We started from a 77-residue minibinder that laid two helices against its target, a polymerase beta nucleotidyltransferase domain-containing protein from a Chloroflexota bacterium. All the structures and binding effects here were computed, and would need confirming by experiment.

The target sequence: MDEDRLRGVCQEYGIELVVLFGSRATGHAREGSDYDVGVLRQEGIIPAEDFLKLAYRLSQVLGMGNVDLVDLRRASPLLKYEATRAAQVLYEARPAAFNIFRVLAWKQYQDARHDIYRLLPVYIEDSLEALLS

The starting design: NKIIEELAEIIKELLEKMREILEEVKEVNEKYESGEISEEEIIEIQIKLTKTFDKLKQAVKIVKEYIPKEIEKEEKQ

Predicted starting complex, target first:
């Protein structure tokens, strides 16, 4: 991994945080598994027109063949929790960016924990409705 | 326009896959409520389903960006 090239890409896209999570971060990856890469933009979500380009740029810089890019600002509480519980931090624009995100993600997760399984159908239904509008 | 028709068909197929995930989530939730699967199991399954759903959602958004461009090209003719 080339830290200077990663920093350059992150600065170009206004990225605050880059994490590797999922099976590749925990060591349970199988051959051909995707790399789950979470990014948090400093302000706002990642624009749709930039999403594939950013995933490609990160795959090149990180030396990862199959990057599944996740916009952490839009992620569900469950996905934010997953992205922070055993993550490998690849980039932070500011000191403590990961720790601040993790504390907020874990608070959101704890607030929803008892009903978290009921939230996913609602999230899916809302997403489908928005895509059809 | 054949290109617009093809883009619409791709979106339809992606939306069908997304609806299938919704049904799978409902089935998994029923299994959890009945005690067939544990709290740890439903969390793990829902994380995987969420990842797949978000990929499909992003794919729909990307394909949808091409439809206005094709309509604009046709309106200029």
């Amino acid at each position: 991994m080339d830290e200077d090239r990663l920093r350059g890409v992150c600065q170009e896209y206004g990225i605050e945080l880059v994490v590797l999570f999922g099976s590749r971060a925990t060591g349970h990856a199988r051959e051909g598994s995707d790399y789950d890469v979470g990014v948090l933009r400093q302000e706002g979500i990642i624009p749709a027109e930039d999403f594939l380009k950013l995933a490609y740029r990160l795959s090149q810089v990180l030396g990862m063949g199959n990057v599944d890019l996740v916009d952490l600002r839009r992620a569900s509480p469950l996905l934010k929790y997953e992205a922070t519980r055993a993550a490998q931090v690849l980039y932070e624009a500011r000191p403590a960016a990961f720790n601040i995100f993790r504390v907020l993600a874990w608070k959101q997760y704890q607030d929803a924990r008892h009903d978290i399984y009921r939230l996913l159908p609602v999230y899916i239904e809302d997403s489908l409705e928005a895509l059809l509008s | 326009n054949k290109i617009i028709e093809e883009l619409a068909e791709i979106i339809k197929e992606l939306l069908e896959k997304m609806r299938e995930i919704l049904e799978e989530v409902k089935e998994v939730n029923e299994k959890y409520e009945s005690g067939e699967i544990s709290e740890e199991e439903i969390i793990e399954i829902q994380i995987k389903l969420t990842k797949t759903f978000d990929k499909l959602k992003q794919a729909v958004k990307i394909v949808k960006e091409y439809i206005p461009k094709e309509i604009e090209k046709e309106e200029k003719q």

The binder's first helix ran along the target's helical stretch from Y117 to L131. Its second helix touched that same stretch, crossed target L78 and L79, and reached target F51 and L52. Salt bridges tied binder E39 to target R113, and binder K51 and K55 to target aspartates. Each step changed the best binder so far, which we called the parent sequence.

The first step was I47K, and predicted binding weakened sharply. The isoleucine, in the second helix, had rested against target L78 and E82; with lysine, the binder could not be placed reliably at all. A charge beside the target's leucine may have cost more than the nearby glutamate could repay.

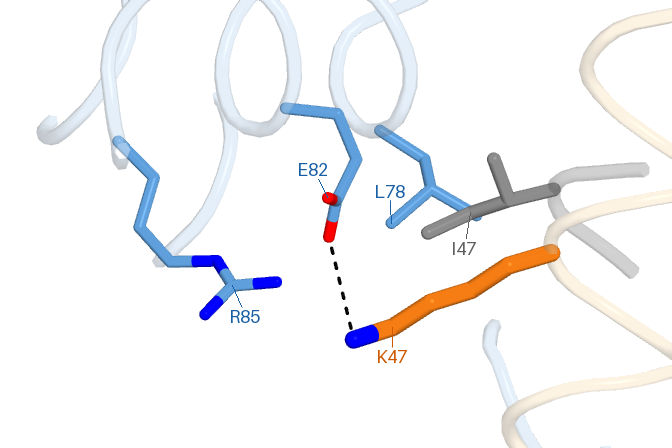
I47K beside target L78, E82 and R85, with the old side chain gray, the new one orange and target residues blue. These views use one predicted model apiece and draw its polar contacts as dashes; only those that persist from model to model count as bonds in the text.

With T50V, the complex was likely tighter than with the parent sequence. Threonine had only grazed target S76, L79 and L120, whereas valine settled against L120 and Y123. Valine has a methyl where threonine has a hydroxyl, which probably suited these leucine-rich surroundings without adding much bulk. The change was carried forward.

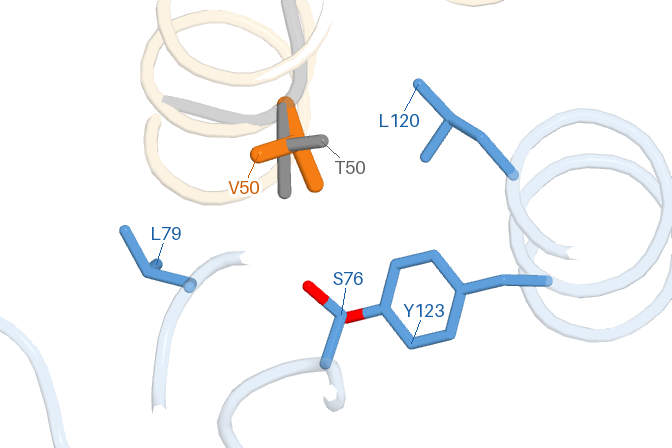
T50V among target S76, L79, L120 and Y123.

Next came Q46K+K57E, and the computed consequence was a large loss. Binder Q46 had hydrogen-bonded to the backbone of target Y117, and binder K57 to target Y123 and S127. The variant had no dependable bound arrangement, so there were no new contacts to explain the loss or divide the blame.

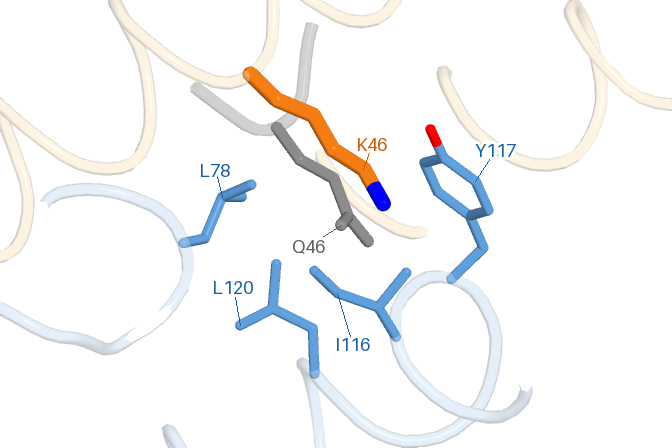
Q46K near target L78, I116, Y117 and L120.

Once V28A+Q46K was introduced, the design was expected to bind far more weakly. Binder V28, in the first helix, had made no lasting target contact, and again the binder's placement was uncertain. Suspicion fell on the shared Q46K, but neither step isolated it, and trimming the valine could have disturbed the binder's own packing.

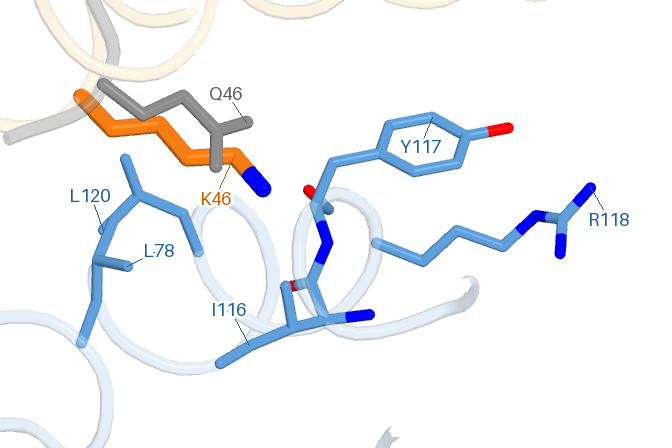
Q46K, laid onto the earlier design's pose, near target Y117, R118 and L120.

The binder carrying D54H+Q58I was predicted to underperform the parent sequence. Aspartate had hydrogen-bonded to target Y123; histidine instead lay against target V70, D71, R74 and L79, bonding to the D71 backbone. Isoleucine kept glutamine's contact with target F51 and added R74. Meanwhile, the first helix lost contacts with target I124, L128 and L131, which perhaps outweighed the local gains.

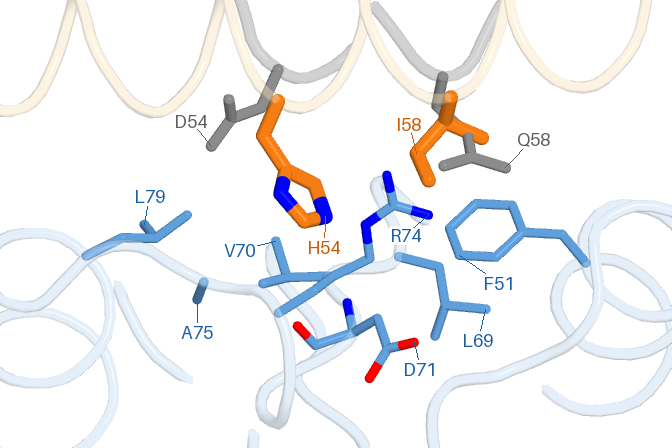
D54H+Q58I with target F51, V70, D71, R74 and L79.

With L15T+I43Y, modelled binding improved. Binder position 15 only brushed the target before and after. At position 43, isoleucine had touched target L78, while tyrosine also reached Y81 and E82 and hydrogen-bonded to the glutamate. A ring tipped with a hydroxyl plausibly suited this partly greasy, partly polar patch, though it was not tested alone. Both changes joined the parent sequence.

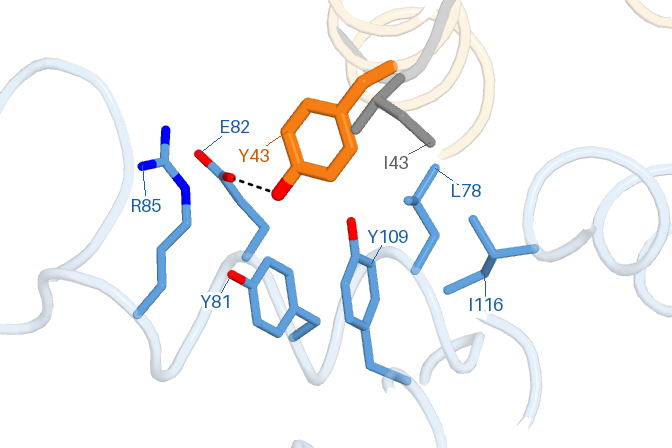
I43Y beside target L78, Y81, E82 and R85.

The complex bearing M18V+I47V+K64R was likely tighter than its parent's. Binder V18 largely withdrew from target L128 and L131, and binder V47 kept target L78 and E82 but let go of L79. Arginine preserved lysine's hydrogen bond to the backbone of target L131 and added one to S133. Elsewhere, binder K26 and E39 gained salt bridges to target E125 and R113. These polar links may have repaid the lost packing, and all three changes were kept.

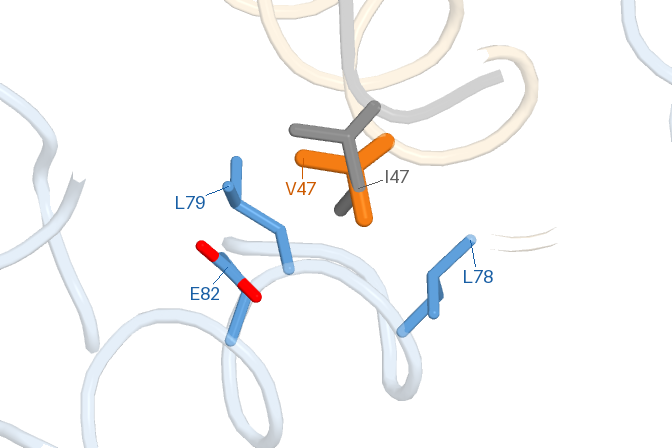
I47V next to target L78, L79 and E82.

For L49Q, the prediction was a large loss. This second-helix leucine had nestled against target L120 and I124, but glutamine scarcely reached L120. The likely reason was that a polar amide made a poor substitute for hydrocarbon against this nonpolar face.

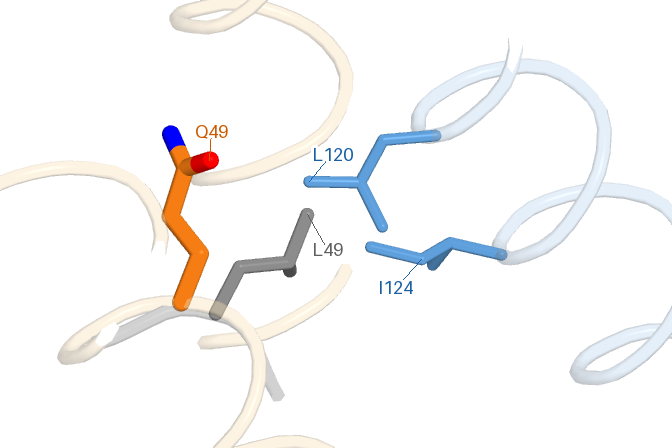
L49Q facing target L120 and I124.

Once E65R was introduced, the design was predicted to bind neither more tightly nor more weakly. Glutamate had skimmed target A48; arginine leaned on it and formed a salt bridge with target E49. However, binder Y66 lost its contacts with those same residues, so the exchange may have cancelled out. The parent sequence stayed.

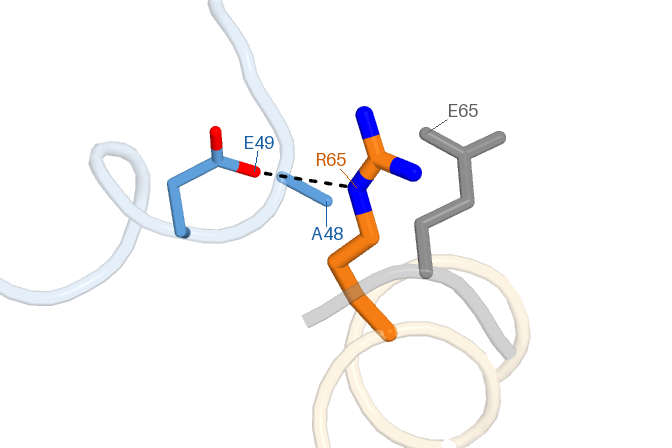
E65R near target A48 and E49.

The binder carrying K26A+E33D+F53M roughly matched the parent sequence in computed binding. Alanine gave up the salt bridge to target E125, while aspartate gained one to target R118 and a hydrogen bond to Y117. Methionine covered target I124, S127 and L128 just as phenylalanine had. It looked like an even trade, and it was not kept.

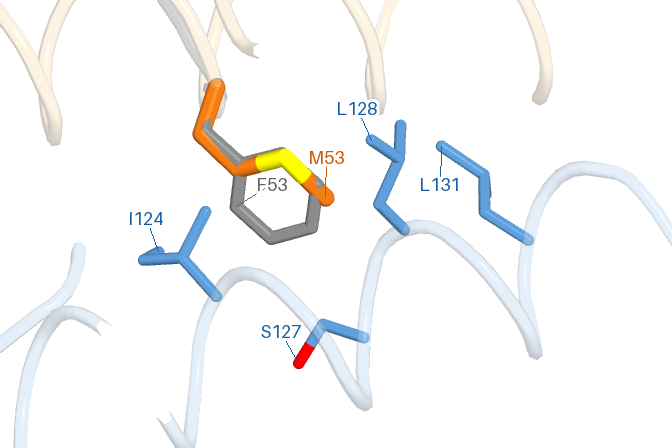
F53M alongside target I124, S127, L128 and L131.

With L49Q+E65Y, predicted binding fell steeply. Tyrosine made fuller contact than glutamate had, lying against target A48 and E49, but glutamine lost the leucine's hold on target L120 and I124. Since L49Q had been so costly alone, it was the probable cause.

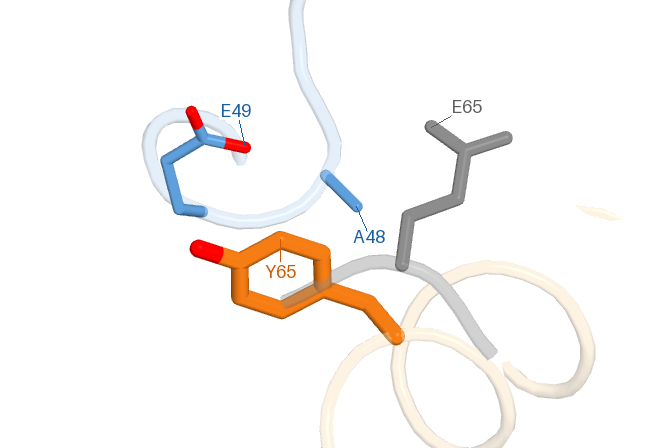
E65Y beside target A48 and E49.

The complex bearing Y66W was likely little different from its parent's. Tryptophan, toward the end of the second helix, touched target A48 and E49 as tyrosine had. The larger ring found no new partner, and the tyrosine stayed.

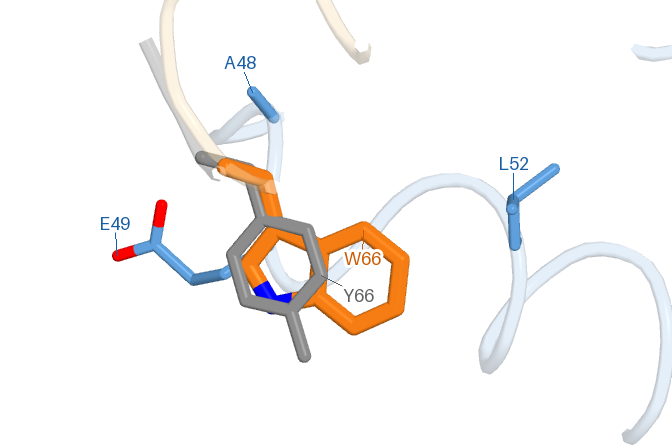
Y66W with target A48, E49 and L52.

Then came Q46K+E65Y, with no appreciable difference in the prediction. In this parent, glutamine touched only target L120. Lysine kept that contact and bonded to the backbone of target Y117, although binder N29 and E33 lost touch with that residue. Tyrosine again covered target A48 and E49. Neither change was kept, but lysine at 46 was evidently tolerable with this parent and partner.

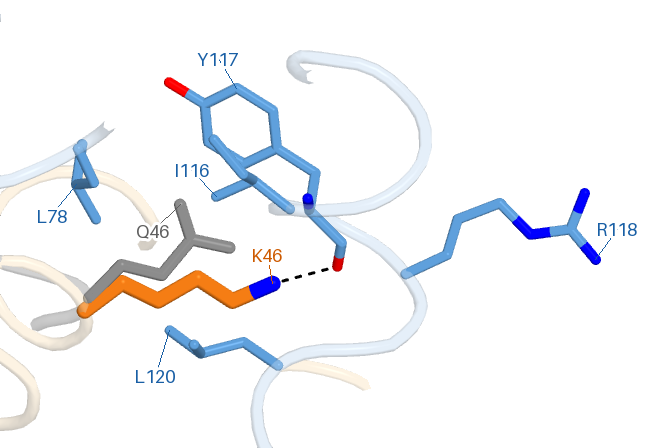
Q46K among target L78, I116, Y117 and L120.

Once I21V+K57E was introduced, expected binding stayed about level. Binder position 21 made no steady contact either way. At 57, a lysine close to the positive target R74 became a glutamate that formed a salt bridge with it. The contacts did not clearly explain why that brought no gain, and the parent sequence stood.

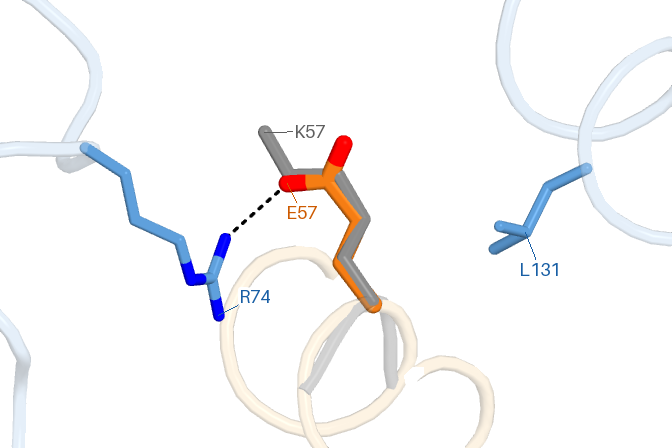
K57E near target R74 and L131.

The binder carrying L49Q+D54H was predicted to fall short of the parent sequence. Glutamine again abandoned target L120 and I124. Where aspartate had touched target L79, histidine added V70, R74 and a bond to the D71 backbone. The loss was milder than with L49Q alone, so histidine may have compensated in part.

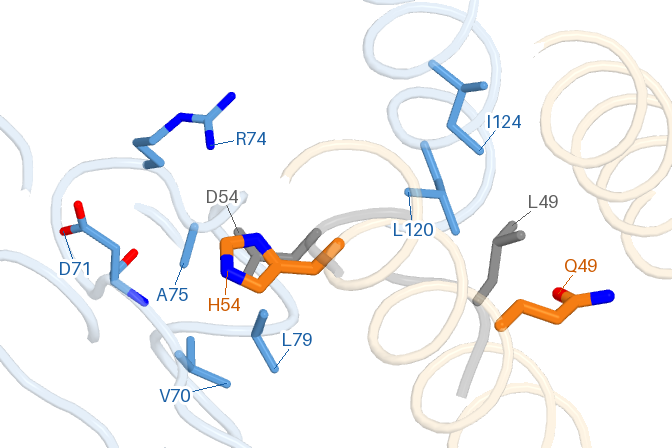
L49Q+D54H with target V70, D71, R74, L79, L120 and I124.

With Q46V+D54H, modelled binding weakened. Valine touched target L78 and Y117 instead of L120, and histidine again extended beyond target L79 to V70, D71 and R74. The first helix lost contacts with target Y117 and I124, suggesting an unhelpful shift that could not be assigned to either change.

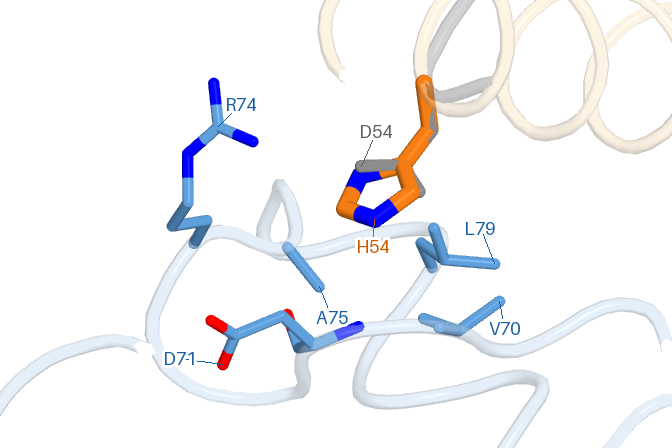
D54H among target V70, D71, R74, A75 and L79.

The complex bearing Y32W+V50F+Q58F was likely far looser than its parent's. Tryptophan spread from target Y117 to H114 and R118. Binder F58 exchanged a hydrogen bond to target R74 for contact with L52, and binder F50 swapped target L78 for S76. Binder L49 also lost target L120, so a ring at neighbouring position 50 may have crowded the interface, though three side chains grew at once.

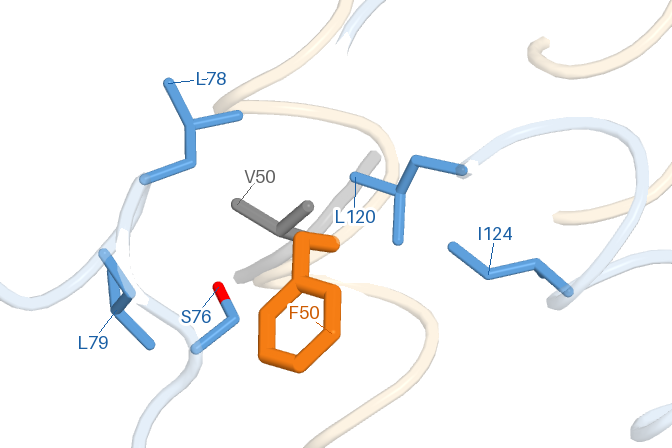
V50F amid target S76, L78, L79, L120 and I124.

The best design overall therefore came from the seventh step. It carried L15T+M18V+I43Y+I47V+T50V+K64R and was predicted to bind far better than the start, with a confidently modelled interface.

Its sequence: NKIIEELAEIIKELTEKVREILEEVKEVNEKYESGEISEEEIYEIQVKLVKTFDKLKQAVKIVREYIPKEIEKEEKQ

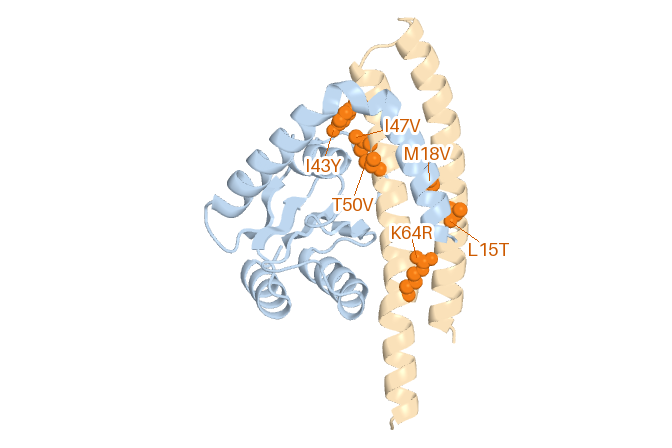
The whole final complex, with the target pale blue, the binder pale orange and side chains that differ from the start as orange spheres.

So what did this target want? The predictions favored an aliphatic centre on the binder's second helix, facing target L78, L79, L120 and I124: valine or isoleucine at 47, leucine at 49 and a compact valine at 50. Around it, they favored binder Y43 against target Y81 and E82, and binder R64 bonding to the backbone at the target's end, although both arrived with other changes. The best design also kept its first helix against target Y117 and I124, while binder position 53 accepted phenylalanine or methionine, and 66 tyrosine or tryptophan.

The predictions argued against lysine at binder position 47 and glutamine at 49, and, less directly, against combinations containing phenylalanine at 50 or histidine at 54. Variants with new salt bridges from binder positions 33, 57 or 65 brought no computed gain. The clearest predicted benefit came from a small nonpolar side chain fitted among the target's leucines.